Side-chain swaps in a nanobody against a plant leucine-rich repeat protein

The target was the leucine-rich repeat-containing N-terminal plant-type domain-containing protein of Selaginella moellendorffii.

Target sequence, possibly a single domain: MRLSSNIITGRIPPELGQLTQVTGLYLDDNAIAGEIPRSLANLTSLQRMNLAQNRLTGKIPVEFLALKRLRYLNVSHNQLTGAIPDGAPLSTMDPENFAGNPGLCGKPLSPCPTKP

Starting nanobody, numbered sequentially along the chain: QVKLQESGGGLVQPGESLTLSCAVSVRIENFVAMGWYRQAPGKQREMVASILLPGIAFYLDSVKGRFTVSRDNTKNTVKLQMNSLKPEDTAIYYCNAQIDDGDDEYRYWGQGTQVTVSS

This is the structural model for those sequences.
Amino acid sequence: MRLSSNIITGRIPPELGQLTQVTGLYLDDNAIAGEIPRSLANLTSLQRMNLAQNRLTGKIPVEFLALKRLRYLNVSHNQLTGAIPDGAPLSTMDPENFAGNPGLCGKPLSPCPTKP
Amino acid sequence: QVKLQESGGGLVQPGESLTLSCAVSVRIENFVAMGWYRQAPGKQREMVASILLPGIAFYLDSVKGRFTVSRDNTKNTVKLQMNSLKPEDTAIYYCNAQIDDGDDEYRYWGQGTQVTVSS
Repeated sequence: MRLSSNIITGRIPPELGQLTQVTGLYLDDNAIAGEIPRSLANLTSLQRMNLAQNRLTGKIPVEFLALKRLRYLNVSHNQLTGAIPDGAPLSTMDPENFAGNPGLCGKPLSPCPTKP
Repeated sequence: QVKLQESGGGLVQPGESLTLSCAVSVRIENFVAMGWYRQAPGKQREMVASILLPGIAFYLDSVKGRFTVSRDNTKNTVKLQMNSLKPEDTAIYYCNAQIDDGDDEYRYWGQGTQVTVSS
């Protein structure tokens, strides 16, 4: 499903997790805000997710470790924060796909800072 | 071959309404996204409204509250109800439909229908 480059605003609807047959989800290059819904982990057939170049905030859902068929995730150029969930498939993704999020850390990026 | 046929365009006055319809040559129940794009002269094509398979819709901010997209799987149609039309809504409106086939995207376009709102 491709909705790239469409000046979409608002939040990602959690109901997108109902599209269980979808193998590609492309919402890149819009003006989408808010957090990534954990319900997207219900897309168990998903191989490719591109959320790059939006205004997304908050953390990458830990539930994304359950996306066993996911081979491509791009969340670059957002306002995401916190640790990238530790494990496959996320830890094997290209680090450039997480770039442009000053608050992100953890594999495949540099380790998260230890608190003082 | 999937074919999309738009109808319902025309010339209207500001504040009037139009209903665009898109007839699809195949069953649409498995189309993950269907909707409407528009292109005004000298502008890039923009998404106006898209309705996804579970029934949720995205709208361009400038049409939100005025336009409503709907799909009827029994009639294989997608409609755009356009209320409170403005001169800035003048464009060619294209029906779009998407099927997910793993690594390949299948996107189908209609020929377009002209909507003109007098200034």

All structures and binding effects described here were predicted by computation, and none was measured.

The first design made two swaps in the nanobody's CDR2, S50->T and P54->F, and was predicted to stabilize the complex. S50 had only grazed target L3, whereas threonine, with its extra methyl group, packed against it. F54 met target Q18 and L19, as proline had, but offered a broader nonpolar face. Either swap could have helped, and both were kept in the incumbent, the best design so far.

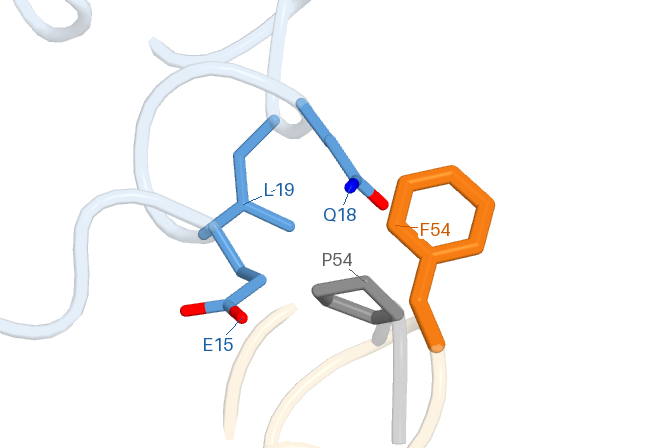
P54->F is shown with target E15, Q18 and L19, with the old side chain gray, the new one orange and target residues blue. Each close-up shows one of several predicted models, with close polar atoms joined by dashes; the text counts only contacts that most of the models share.

Adding G55->N in CDR2 was predicted to stabilize the complex further, and the swap was carried forward. Neither residue had a steady contact with the target, and binder R107 stopped packing against target R2, so the contacts offered no clear explanation.

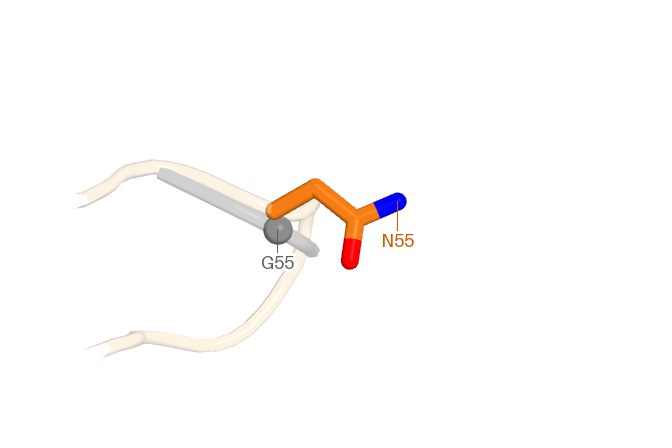
G55->N is shown, with no target residue near enough to draw.

The CDR3 swaps D104->G and R107->S together stabilized the predicted complex, and both joined the incumbent. Position 104 had no lasting target contact before or after. R107 had held a positive charge near target R2, so neutral serine plausibly relieved a repulsion, although it was not tested alone. Binder V32 also gained contact with target Q21.

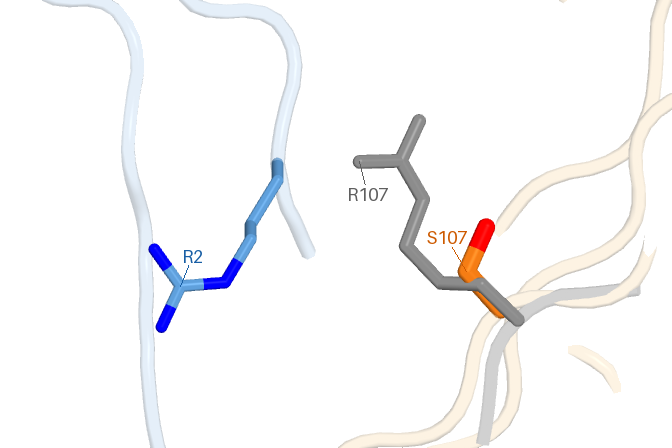
R107->S is shown with target R2.

F54->G was predicted to destabilize the complex, and the incumbent stood. With no side chain, glycine gave up the ring's contacts with target Q18 and L19. Binder L52 now reached target L19, but apparently could not make up the loss.

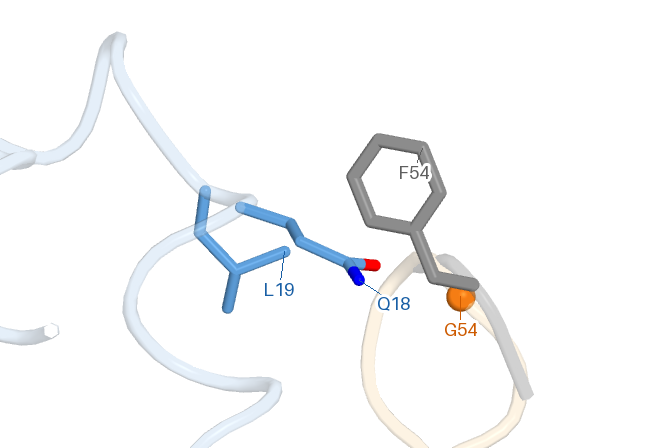
F54->G is shown with target Q18 and L19.

Pairing I56->W with F58->L in CDR2 greatly destabilized the modelled complex. I56 had spanned target P13, E15 and L16, but tryptophan kept only P13. F58 had covered target L3, I8 and P13, but leucine kept only I8. Framework residue D61 also lost its hydrogen bond to target T9. Both replacements were hydrophobic, which suggested that shape mattered too. Neither was kept.

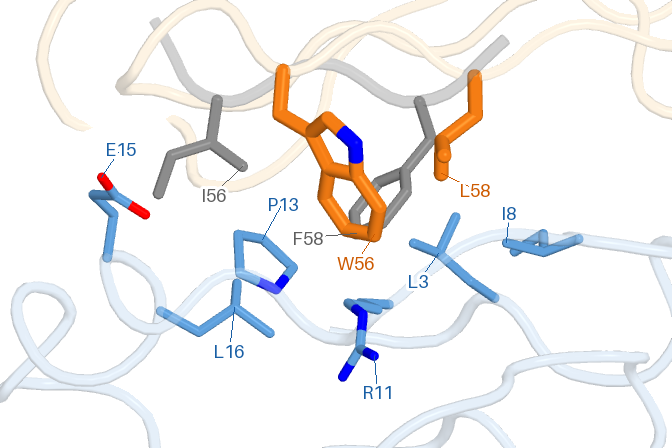
I56->W and F58->L are shown with target L3, I8, R11, P13, E15 and L16.

For T50->W with L52->N, the prediction was a large destabilization, and the pair was dropped. In the incumbent, T50 rested on target L3 and L52 on target M1, but the new design could not be placed reliably. Tryptophan's bulk or asparagine's polarity may have suited this nonpolar patch poorly.

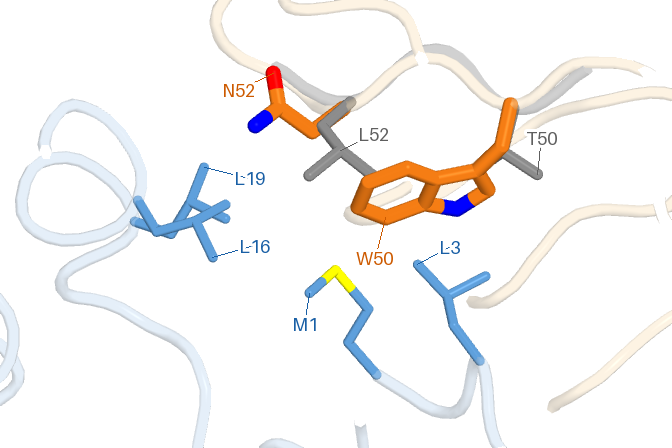
T50->W and L52->N are overlaid on the incumbent's pose, with target M1, L3, L16 and L19.

A design combining L53->N in CDR2 with E105->Y in CDR3 was predicted to destabilize the complex severely. N53 only brushed target L19, against which leucine had packed. Tyrosine lay against target R2, but lacked glutamate's salt bridge to it and hydrogen bond to the backbone of target G24. Either loss could have contributed, and the incumbent remained.

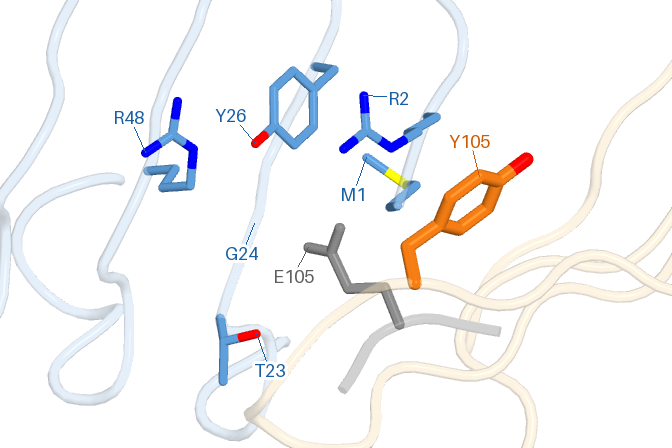
E105->Y is shown with target M1, R2, T23, G24, Y26 and R48.

On its own, Q98->V in CDR3 brought a large predicted destabilization and was discarded. Glutamine had formed a hydrogen bond to the backbone of target R2, which valine's short, nonpolar side chain cannot do. That was a likely cause, though no trustworthy pose emerged to confirm it.

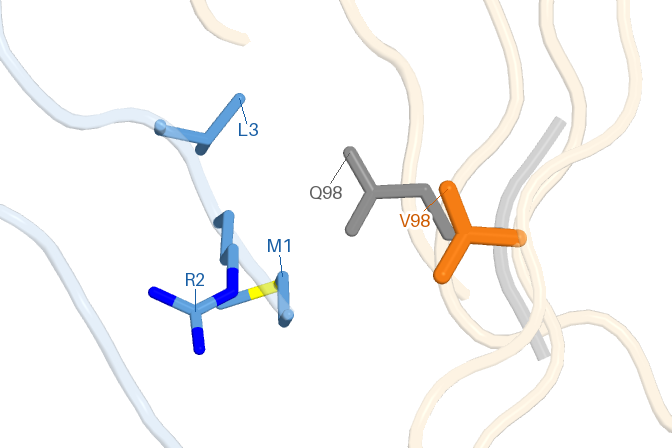
Q98->V is shown with target M1, R2 and L3.

L52->M with D100->G was predicted to destabilize the complex. Methionine kept target M1 and reached L16 and L19 as well. Glycine, however, lost aspartate's hydrogen bonds to target T23 and the backbone of T23 and G24, and merely skimmed that stretch. The wider nonpolar contact seemed not to compensate, and neither swap was retained.

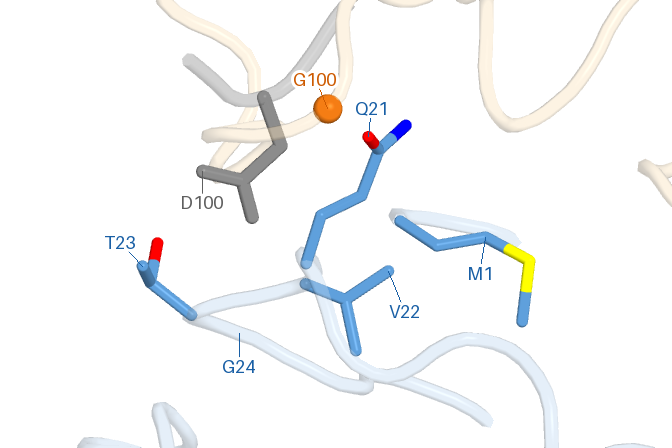
D100->G is shown with target M1, Q21, V22, T23 and G24.

The single swap F58->M sharply destabilized the computed complex, so F58 stayed. Like leucine earlier, methionine touched target I8 but let go of L3 and P13. A broad, rigid ring appeared to bridge these residues better than either aliphatic chain.

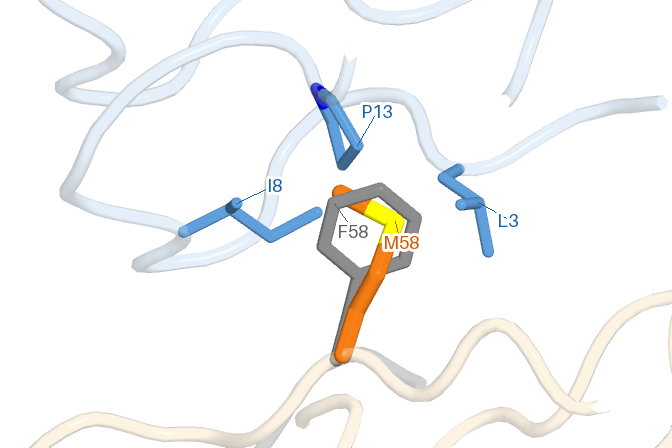
F58->M is shown with target L3, I8 and P13.

Next came L52->S with the CDR3 swap G102->A, a pair predicted to destabilize the complex and so set aside. Serine contacted target L19 in place of M1, while binder L53 lost its hold on that same leucine. Alanine lost glycine's faint touch on target T23. Binder F58 picked up target M1 and L16, perhaps cushioning the loss of L52.

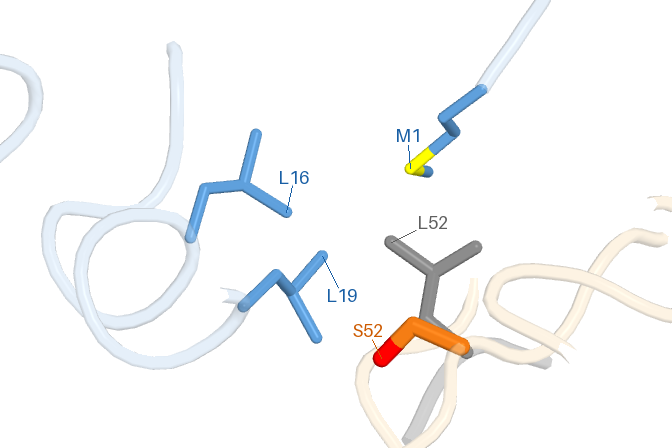
L52->S is shown with target M1, L16 and L19.

L52->K alone was predicted to destabilize the complex greatly, leaving the incumbent in place. No dependable pose was found. Leucine had rested on target M1, and burying a charge in that nonpolar neighbourhood would probably be costly.

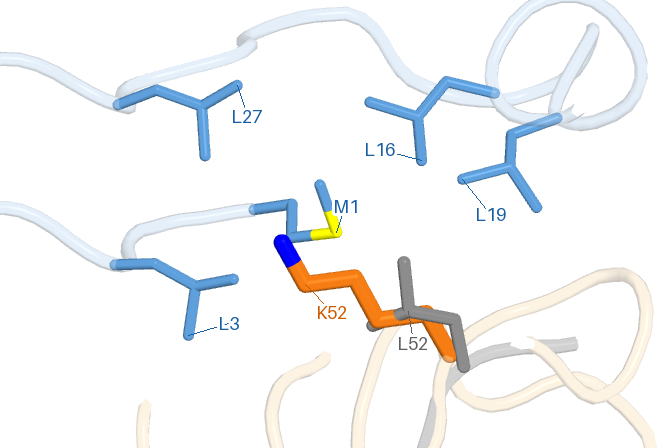
L52->K is overlaid on the incumbent's pose, with target M1, L3, L16, L19 and L27.

With I56->V, the modelled complex was destabilized, and isoleucine was retained. Valine, smaller by one carbon, still met target P13 and E15 but no longer reached L16. Binder L52 took up contact with target L16, apparently without replacing what isoleucine had supplied.

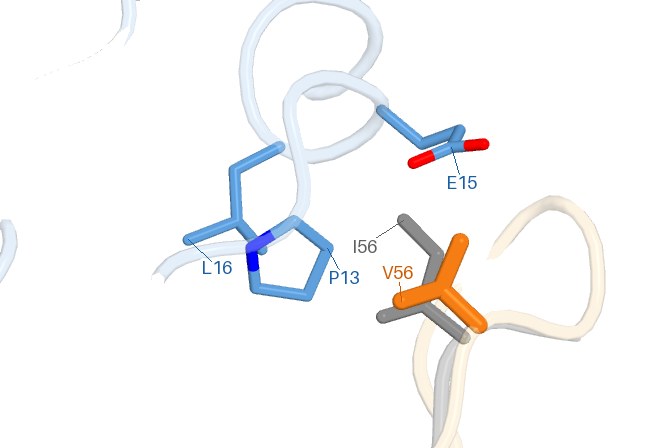
I56->V is shown with target P13, E15 and L16.

D100->S was predicted to destabilize the complex and was not adopted. Serine preserved the hydrogen bonds to target T23 but not the one to the backbone of target G24, and binder E105 lost its salt bridge with target R2. Aspartate's branched carboxylate seemed to support a network that a hydroxyl could only partly maintain.

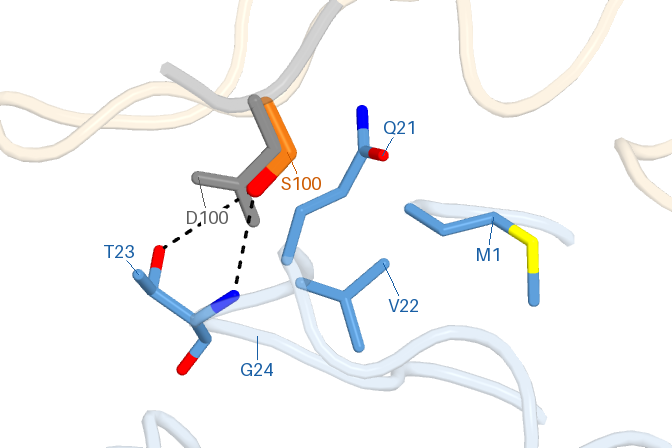
D100->S is shown with target M1, Q21, V22, T23 and G24.

Combining V32->I in CDR1 with L52->I destabilized the predicted complex, and the incumbent held. I32 kept target M1 and V22 but lost Q21, while I52 added target L16 and L19. Binder L53 gained target Q18, but binder F54 came away from both Q18 and L19. New contacts may thus have come at a neighbour's expense.

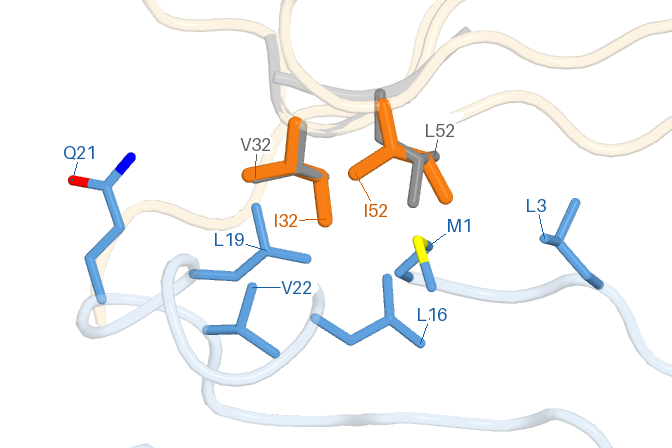
V32->I and L52->I are shown with target M1, L3, L16, L19, Q21 and V22.

The design carrying F54->L and E105->L was predicted to destabilize the complex and was passed over. L54 still met target Q18 and L19. L105 lay against target M1 and R2 without glutamate's salt bridge or hydrogen bond, and binder V32 and A33 lost contacts too. This pointed toward position 105, though the swaps were not separated.

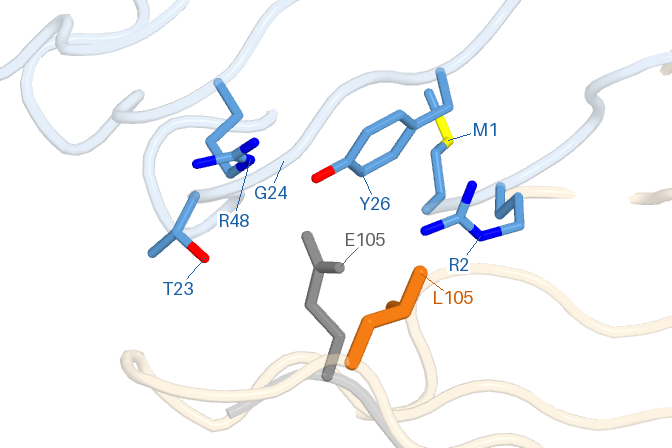
E105->L is shown with target M1, R2, T23, G24, Y26 and R48.

F54->D with E105->T gave a large predicted destabilization and no reliable pose, so neither was kept. Aspartate would put a charge beside nonpolar target L19, while threonine could not form a salt bridge with target R2. Both may have contributed.

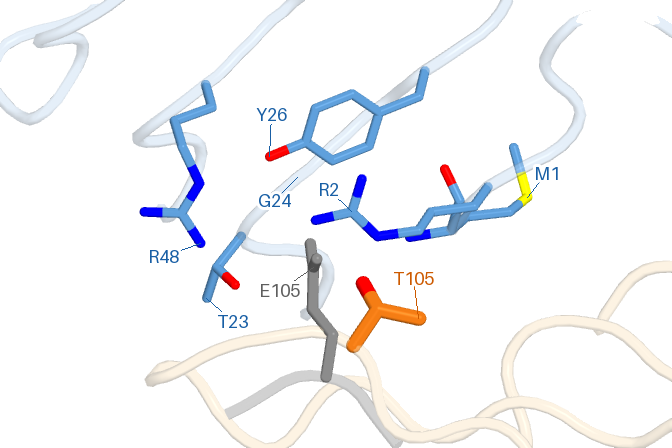
E105->T is overlaid on the incumbent's pose, with target M1, R2, T23, G24, Y26 and R48.

The best design overall was the third, which carried S50->T, P54->F, G55->N, D104->G and R107->S. Together these were predicted to stabilize the complex greatly relative to the start.

Final nanobody: QVKLQESGGGLVQPGESLTLSCAVSVRIENFVAMGWYRQAPGKQREMVATILLFNIAFYLDSVKGRFTVSRDNTKNTVKLQMNSLKPEDTAIYYCNAQIDDGDGEYSYWGQGTQVTVSS

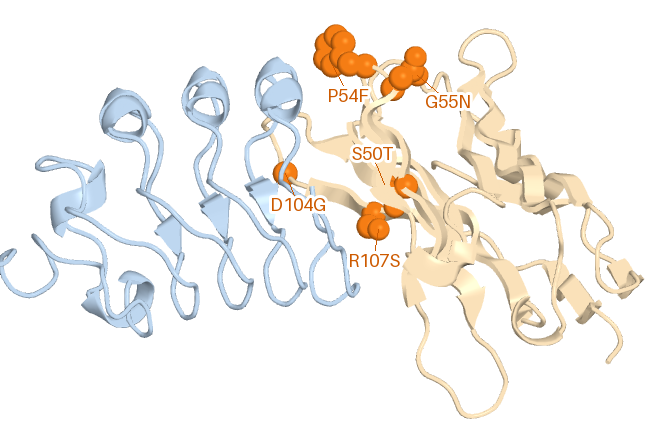
The whole final complex is shown with the target pale blue, the binder pale orange and side chains that differ from the start as orange spheres.

Against this target, the predictions favored a closely fitted, mostly nonpolar CDR2: T50 on target L3, L52 on target M1, L53 and F54 around target L19, I56 reaching from target P13 to L16, and aromatic F58 across target L3, I8 and P13. Binder V32 and A33 also covered target M1, while framework M47 met target N6 and I8, and framework D61 hydrogen-bonded to target T9.

In CDR3 they favored specific polar partners: Q98 for the backbone of target R2, D100 for target T23 and G24, and acidic E105 for the charge of target R2. The changes to avoid were a charge at binder position 52, smaller side chains at 54 or 56, loss of the ring at 58, removal of those CDR3 polar groups and, probably, a positive charge near target R2. Wider nonpolar contact did not improve predicted binding when existing contacts were lost along the way.